The target was a PemK family transcriptional regulator.

Target sequence: MLRGEVWWAEMPLPAGRRPVLLLSRNSAYKVRTSVTVALITRTVRGIPVEVPLGRDDAMPENCVVNLDNILTIPRSKLIERITELSPSKMGAVAKAVIFALDLEI

The binder was an antibody Fv with this starting sequence: VH: EVQLVQSGAEVKKPGASVKVSCKASGYTFTSYAMHWVRQAPGQGLEWIGGIWPKKGTAKYRQKFQGRVTMTADTSTSTVYMELSSLRSEDTAVYYCARDNNDETENRSATGFGVWGQGTLVTVSS VL: DVQVTQSPSSLSASVGDRVTITCRSSQSLRLFSGGNALSWYLHKPGKAPQLLIYEASNRASGVPDRFSGSGSGTDFTLTISSLQPEDFATYYCMQAYRLPDTFGQGTKVEIK

Structure prediction before any mutation:
Amino acid sequence: MLRGEVWWAEMPLPAGRRPVLLLSRNSAYKVRTSVTVALITRTVRGIPVEVPLGRDDAMPENCVVNLDNILTIPRSKLIERITELSPSKMGAVAKAVIFALDLEI
Amino acid sequence: EVQLVQSGAEVKKPGASVKVSCKASGYTFTSYAMHWVRQAPGQGLEWIGGIWPKKGTAKYRQKFQGRVTMTADTSTSTVYMELSSLRSEDTAVYYCARDNNDETENRSATGFGVWGQGTLVTVSS
Amino acid sequence: DVQVTQSPSSLSASVGDRVTITCRSSQSLRLFSGGNALSWYLHKPGKAPQLLIYEASNRASGVPDRFSGSGSGTDFTLTISSLQPEDFATYYCMQAYRLPDTFGQGTKVEIK
């Protein structure tokens, strides 16, 4: 498990099985029982907190990472790795996190 | 009506390059990915790669990595596939095919619904 | 890479026969939307491939209703309920779950 990987995760109902983007720093996956993730959804876009993903990101369908949906889940809920996002795409994710959380840097 | 029209047949020697064009019409060119698929004599269909014109990204099957380049010209609604260092096993019919998936919509669709007529590339010494 | 394997590689049939072709994937093609990233194509020599079925079970526009697709996850089936003279061709399944997109080896349907 590394930051920037996309995994199938077992989320609480009604969400159920969903893809998530791993956001935790790489060192956390060795030692922590929970990880910070962003949900990936098919829902409407057009706002800065959404990062589009598609088949050219090795996702199986059109979707978005929604950085308004950041949560901590048990590591045991991560089922299967789908892909790893490019450095360029993770740059877009970083900008969306800054916007979503109103961060000053 | 959605159409894909490819450039004509090519005869090349080993070590040469070929550039095949695929002109699209009847739809919003940048909304859909374009794929290249080939069939060698007596063989099945083989995916070569795809290009996403809006993003400007191209992805290739590993065996073609370093020999293939796909480009798109949005002003002419044309995609190009260039294959270099040609070998006799590159003799095939080359097709462009449009992905059904509209990159601007939330609903996904799979498969290649529109195909070019094919371009025969013959590599012989 | 995701592998898809068709069965049979070839078959002989008469007009009016029911034909069944299977496609098995090395991993699940199930989308989180509930669909499956599997399509079926018809290919005749000298012509471009034609999409028959997308998302495992949906007929493409203009495809006759004698063509049907079924299956989910790793196991998929194309059925031709009553074979017509124009249906003698080679059929391919294709997965689009993960790049590179991959085709089955093909099933040649020949006149008996």
């Amino acid at each position: 498990m590394l930051r920037g990987e996309v995994w199938w995760a077992e989320m609480p109902l009604p969400a159920g099985r969903r893809p998530v983007l791993l956001l935790s720093r790489n060192s956390a996956y060795k030692v922590r029982t929970s990880v910070t993730v962003a949900l990936i959804t098919r829902t409407v876009r057009g706002i800065p907190v959404e990062v589009p993903l598609g088949r050219d990101d090795a996702m199986p369908e059109n979707c978005v990472v929604n950085l308004d949906n950041i949560l901590t889940i048990p590591r045991s809920k991560l089922i299967e790795r789908i892909t790893e996002l490019s450095p360029s795409k993770m740059g877009a994710v970083a900008k969306a996190v800054i916007f979503a959380l109103d961060l000053e840097i | 009506e959605v159409q894909l029209v490819q450039s004509g047949a090519e005869v090349k020697k080993p070590g040469a390059s070929v550039k095949v064009s695929c002109k699209a019409s009847g739809y919003t060119f940048t909304s859909y990915a374009m794929h290249w698929v080939r069939q060698a004599p007596g063989q099945g269909l083989e995916w070569i790669g795809g290009i996403w014109p809006k993003k400007g990204t191209a992805k290739y099957r590993q065996k073609f990595q370093g020999r293939v380049t796909m480009t798109a010209d949005t002003s002419t609604s044309t995609v190009y596939m260039e294959l270099s260092s040609l070998r006799s096993e590159d003799t095939a019919v080359y097709y462009c095919a449009r992905d059904n998936n509209d990159e601007t919509e939330n609903r996904s669709a799979t498969g290649f619904g529109v195909w070019g007529q094919g371009t025969l590339v013959t590599v012989s010494s | 890479d995701v592998q898809v394997t068709q069965s049979p590689s070839s078959l002989s049939a008469s007009v009016g026969d029911r034909v069944t072709i299977t496609c098995r994937s090395s991993q699940s093609l199930r989308l989180f939307s509930g669909g499956n990233a599997l399509s079926w194509y018809l290919h005749k020599p000298g012509k471009a491939p034609q999409l028959l079925i997308y998302e495992a079970s949906n007929r493409a526009s203009g495809v006759p209703d004698r063509f049907s697709g079924s299956g989910s996850g790793t196991d998929f089936t194309l059925t031709i309920s009553s074979l017509q003279p124009e249906d003698f061709a080679t059929y391919y399944c294709m997965q689009a779950y993960r790049l590179p997109d991959t085709f089955g080896q093909g099933t040649k349907v020949e006149i008996k």

The site on the target combined a charged stretch, Arg55 and Asp56, with the Pro60 to Asn62 loop and a patch around Trp8, Pro19 and Arg42. Binder residues carry H: or L: for the heavy or light chain, and target residues have no prefix. Numbering is sequential along each chain. All structures and binding changes were computed, and none was confirmed by measurement.

## Candidate 1

The model said H:Asn101Tyr weakened the interface. In CDR-H3, the asparagine had hydrogen-bonded to target Asn62. Tyrosine lay against that residue and bonded to its backbone, but H:Asp102, H:Glu105 and H:Ser108 lost their own bonds to it. The rigid ring may have been awkward for the loop to accommodate. The starting design remained the incumbent.

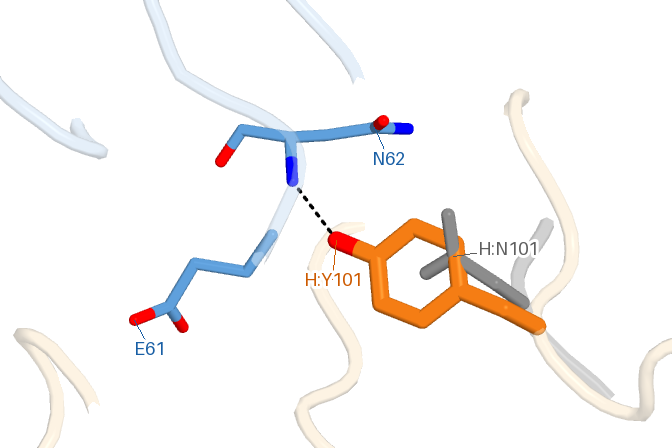
H:Asn101Tyr near Glu61 and Asn62, with the old side chain gray, the new one orange and target residues blue. Here and below, any dashes link polar atoms that lie close in one sampled model; the discussion ignores those that don't recur across predictions.

## Candidate 2

L:Phe32Asn with L:Ser33Tyr was evaluated for binding, and the prediction was strongly unfavorable. In CDR-L1, the phenylalanine had nestled among target Trp8, Pro19, Arg42, Glu61 and Cys63, while the serine hydrogen-bonded to Glu61. The candidate could not be placed reliably, so lost packing and added crowding were only possible explanations.

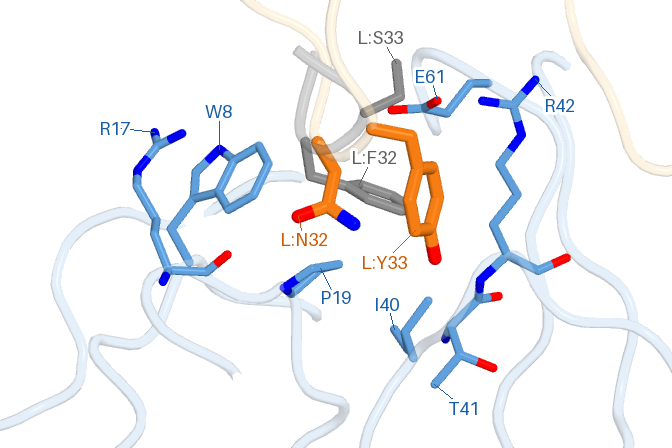
L:Phe32Asn and L:Ser33Tyr near target Trp8, Pro19, Arg42 and Glu61.

## Candidate 3

With H:Arg107His, the modelled complex stayed about as stable as before. The arginine had only grazed target Arg42, and histidine made no lasting contact, so little seemed at stake here. The incumbent stayed.

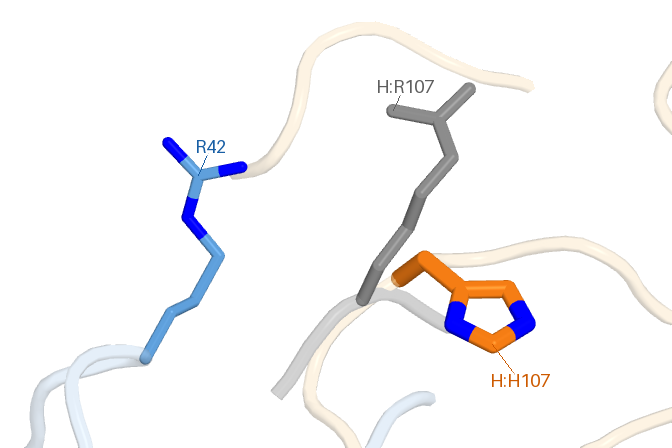
H:Arg107His beside target Arg42.

## Candidate 4

H:Asp99Arg with L:Gln27Leu was predicted to be a large setback. The aspartate had formed a salt bridge with target Arg55, whereas the glutamine merely brushed Glu80. No dependable binding geometry emerged. Facing Arg55 with another positive charge was a plausible cause, though neither mutation was tested alone.

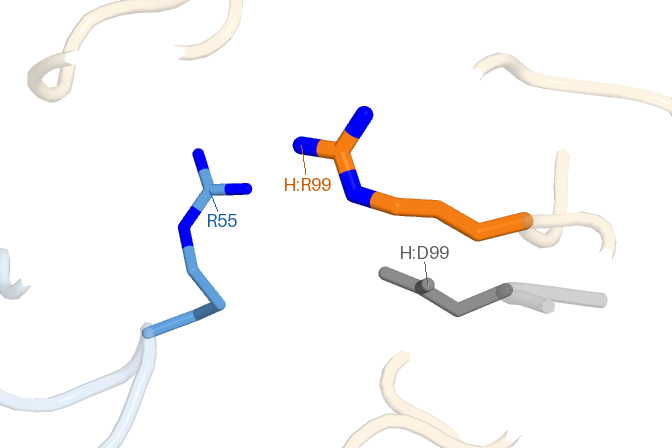
H:Asp99Arg beside target Arg55.

## Candidate 5

By prediction, H:Asn101Asp with H:Ser108Ala left the binder holding the target about as tightly. Aspartate kept the hydrogen bond to target Asn62, while alanine lost the serine's bond to its backbone. H:Asp102 and H:Glu105 also let go of Asn62, and H:Asn106 settled against Arg42, perhaps compensating. The pair was not kept.

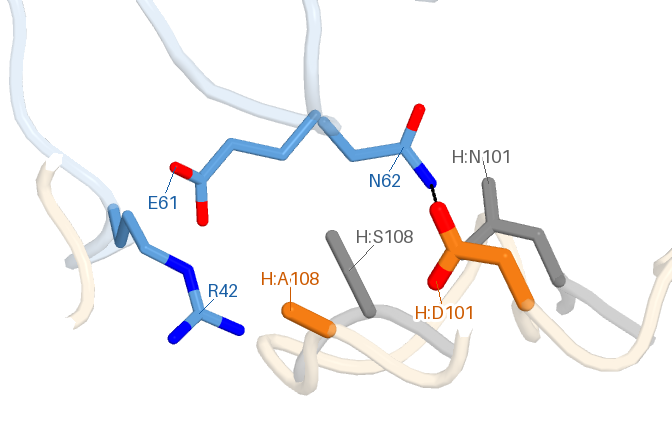
H:Asn101Asp and H:Ser108Ala near target Arg42, Glu61 and Asn62.

## Candidate 6

The model said H:Thr104Asp with L:Phe32Val weakened the interface. Neither residue at H:104 made steady contact. Valine preserved the backbone bond to target Glu61 and the packing with Trp8, Pro19 and Arg42, but no longer packed against Glu61 or Cys63. The smaller side chain probably filled the patch less well, although its effect was not isolated.

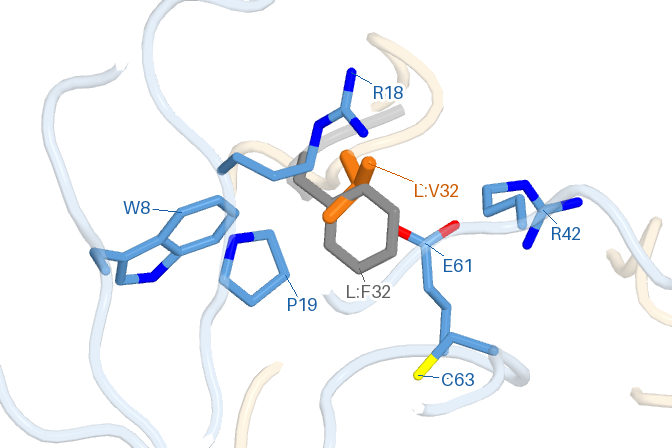
L:Phe32Val among target Trp8, Pro19, Arg42, Glu61 and Cys63.

## Candidate 7

H:Lys59Tyr with H:Ser108Arg was evaluated, and the computed call was strongly unfavorable. The lysine had rested against target Asp56, and the serine had bonded to the Asn62 backbone. The new complex was too uncertain to read. Removing a positive charge near Asp56 or forcing a long arginine into a serine's space could each have contributed.

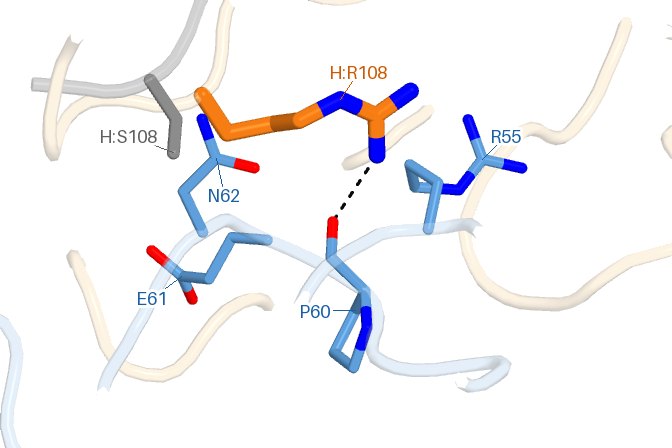
H:Ser108Arg near target Arg55, Pro60, Glu61 and Asn62.

## Candidate 8

Owing to L:Gln27His with L:Ala96Ser, the modelled complex strengthened. Where glutamine had scarcely reached target Glu80, histidine packed against it and formed a hydrogen bond. Serine only skimmed Arg55 and Pro60, without alanine's backbone bond to Arg55, and L:Arg98 lost a bond to the Ile82 backbone. The Glu80 contact may have outweighed these losses, but the gain belonged to the pair. Both entered the incumbent.

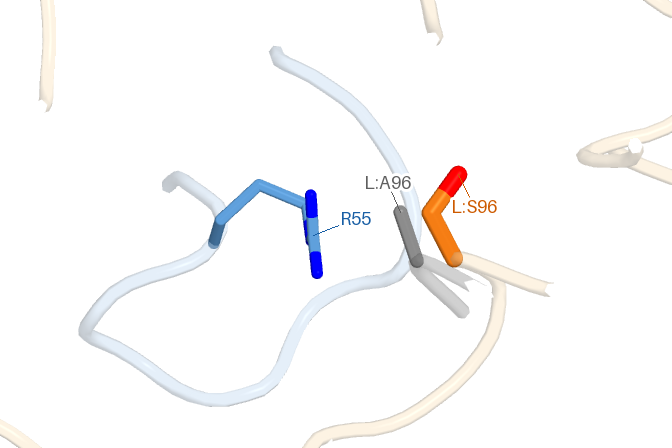
L:Ala96Ser beside target Arg55.

## Candidate 9

H:Asn101Met with H:Glu105Asp was a predicted improvement. Methionine exchanged a hydrogen bond to target Asn62 for packing across Arg55, Glu61 and Asn62. Bonds from H:105 and H:Ser108 to Asn62 also disappeared. A flexible nonpolar chain may have fitted this surface better than the earlier tyrosine, though the aspartate's share was unknown. Both mutations were carried forward.

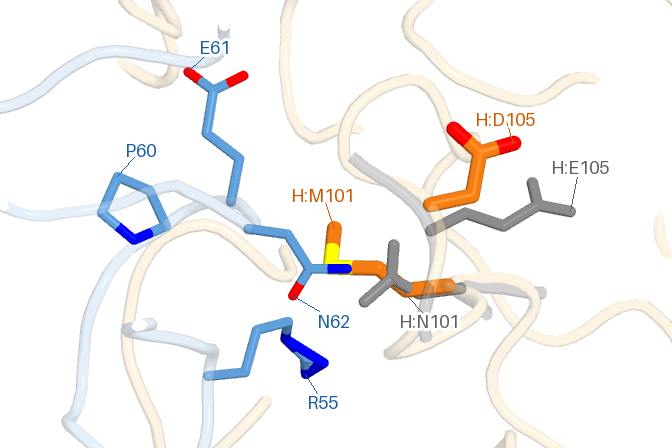
H:Asn101Met and H:Glu105Asp near target Arg55, Pro60, Glu61 and Asn62.

## Candidate 10

H:Asp99Asn with L:Ser33Thr was expected to leave the binder holding far less tightly. Asparagine removed the charge that had paired with target Arg55, and threonine added a methyl group where serine had fitted against Arg42 and Glu61. No trustworthy arrangement was found, and either change could have been responsible.

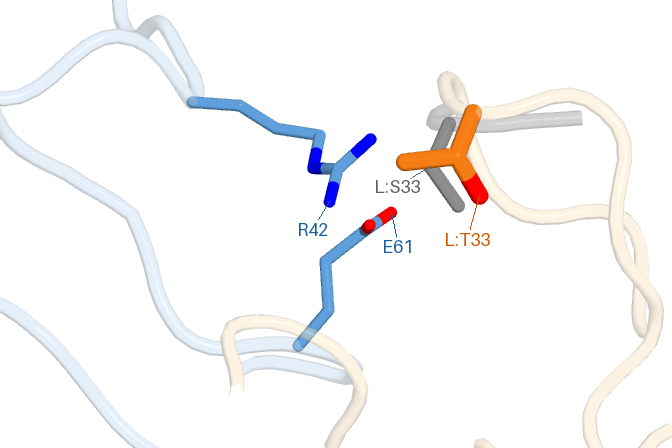
L:Ser33Thr beside target Arg42 and Glu61.

## Candidate 11

The model said L:Arg30Asp with L:Leu99Asp weakened the interface. Position L:30 made only glancing contacts before and after. Leucine had packed against target Arg55, but its replacement hardly touched that residue despite the complementary charge. H:Met101 also lost contact with Glu61. New hydrogen bonds elsewhere, to Arg42, Arg55 and Asn62, apparently did not repay the lost packing.

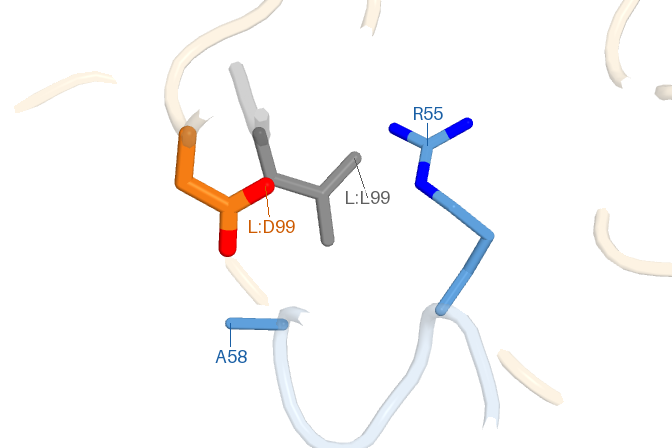
L:Leu99Asp near target Arg55 and Ala58.

## Candidate 12

H:Phe112Tyr was evaluated for binding, and the prediction was neutral. Neither ring engaged the target consistently, which may explain why the added hydroxyl mattered little. The incumbent kept its phenylalanine.

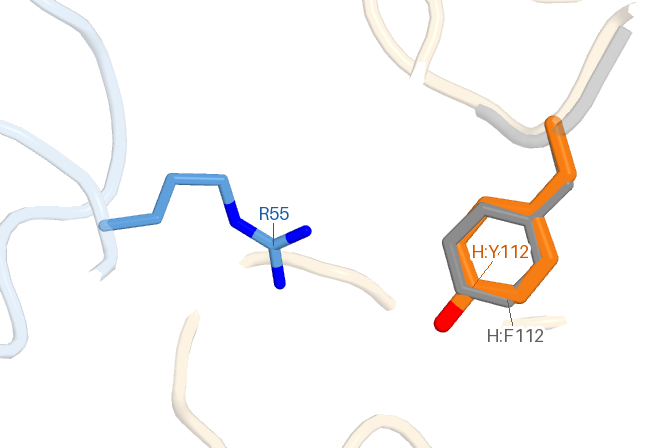
H:Phe112Tyr shown with target Arg55.

## Candidate 13

Owing to L:Leu99Phe, the computed complex strengthened. This CDR-L3 residue retained its packing with target Arg55 and now reached Ala58, suggesting that the broader ring covered more of the surface. Elsewhere, H:Asp105 gained a backbone bond to Asn62, and H:Lys55 stopped packing against Asp56. The candidate became the incumbent.

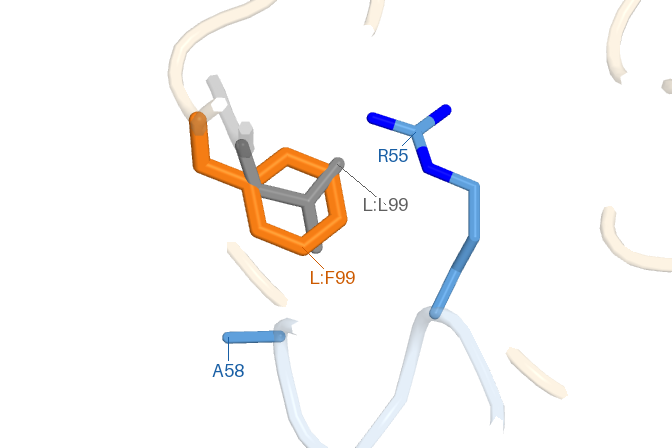
L:Leu99Phe near target Arg55 and Ala58.

## Candidate 14

L:Arg98Leu with L:Phe99Leu was, by prediction, a large setback. Position L:98 traded a salt bridge with target Glu80 for contact with Ala58, which L:99 no longer reached. L:His27 also lost its bond to Glu80, and H:Asn106 its packing with Asn62, while CDR-H2 gained contacts with Asp56. The drop exceeded the preceding gain from phenylalanine, suggesting that releasing Glu80 carried its own cost.

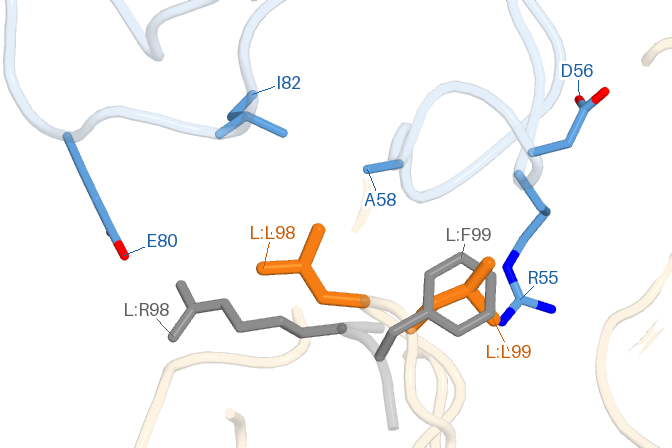
L:Arg98Leu and L:Phe99Leu near target Arg55, Asp56, Ala58, Glu80 and Ile82.

## Candidate 15

H:Arg107Lys with L:Phe32Arg was predicted to leave the binder attached far less tightly, and its placement was unresolved. Position H:107 had only brushed the target and had tolerated histidine. Suspicion therefore fell on L:32, where a well-packed ring gave way to a positive charge beside target Arg42.

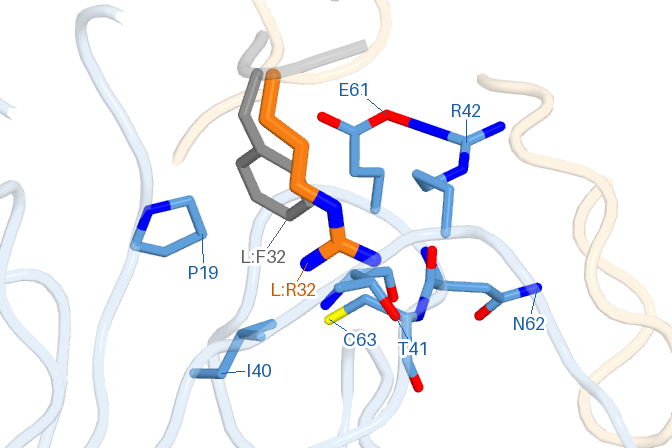
L:Phe32Arg laid onto the incumbent's pose, near target Pro19, Arg42, Glu61 and Cys63.

## The resulting design

Candidate 13 was the best overall, carrying H:Asn101Met, H:Glu105Asp, L:Gln27His, L:Ala96Ser and L:Leu99Phe. It was predicted to be far better than the start, with a confidently modelled interface.

Final sequence: VH: EVQLVQSGAEVKKPGASVKVSCKASGYTFTSYAMHWVRQAPGQGLEWIGGIWPKKGTAKYRQKFQGRVTMTADTSTSTVYMELSSLRSEDTAVYYCARDNMDETDNRSATGFGVWGQGTLVTVSS VL: DVQVTQSPSSLSASVGDRVTITCRSSHSLRLFSGGNALSWYLHKPGKAPQLLIYEASNRASGVPDRFSGSGSGTDFTLTISSLQPEDFATYYCMQSYRFPDTFGQGTKVEIK

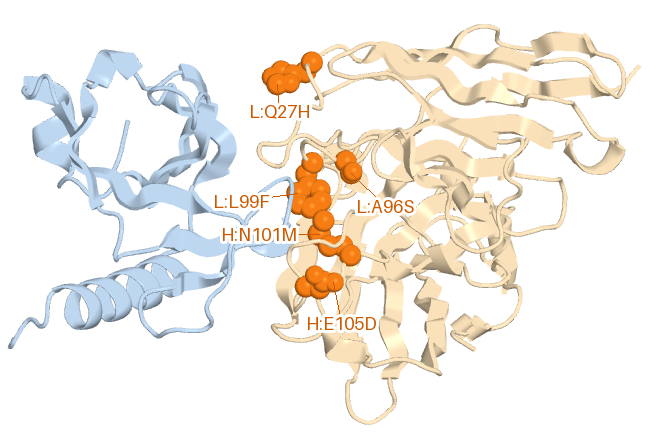
The whole final complex, with the target pale blue, the binder pale orange and side chains that differ from the start as orange spheres.

## What the predictions favored

The predictions favored phenylalanine at two positions: L:32, against the target patch around Trp8 and Pro19, and L:99, over Arg55 and Ala58. Flexible methionine at H:101, introduced with aspartate at H:105, added packing on Arg55 and Asn62.

Around that packing, the target's charges wanted partners. The preferred residues were aspartate at H:99 near Arg55, a small serine at L:33 for Glu61, and histidine at L:27 with arginine at L:98 for Glu80. The H:Asp99 salt bridge was absent from the final model, where L:Asp101 still paired with Arg55. H:Trp52 and H:Lys55 held Asp56 but, like L:Asp101, were never varied.

The changes to avoid were tyrosine at H:101 and, on the evidence of paired mutations only, smaller or charged residues at L:32, extra bulk at L:33, aspartate at L:99, loss of charge at H:99 or L:98, and tyrosine at H:59 with arginine at H:108.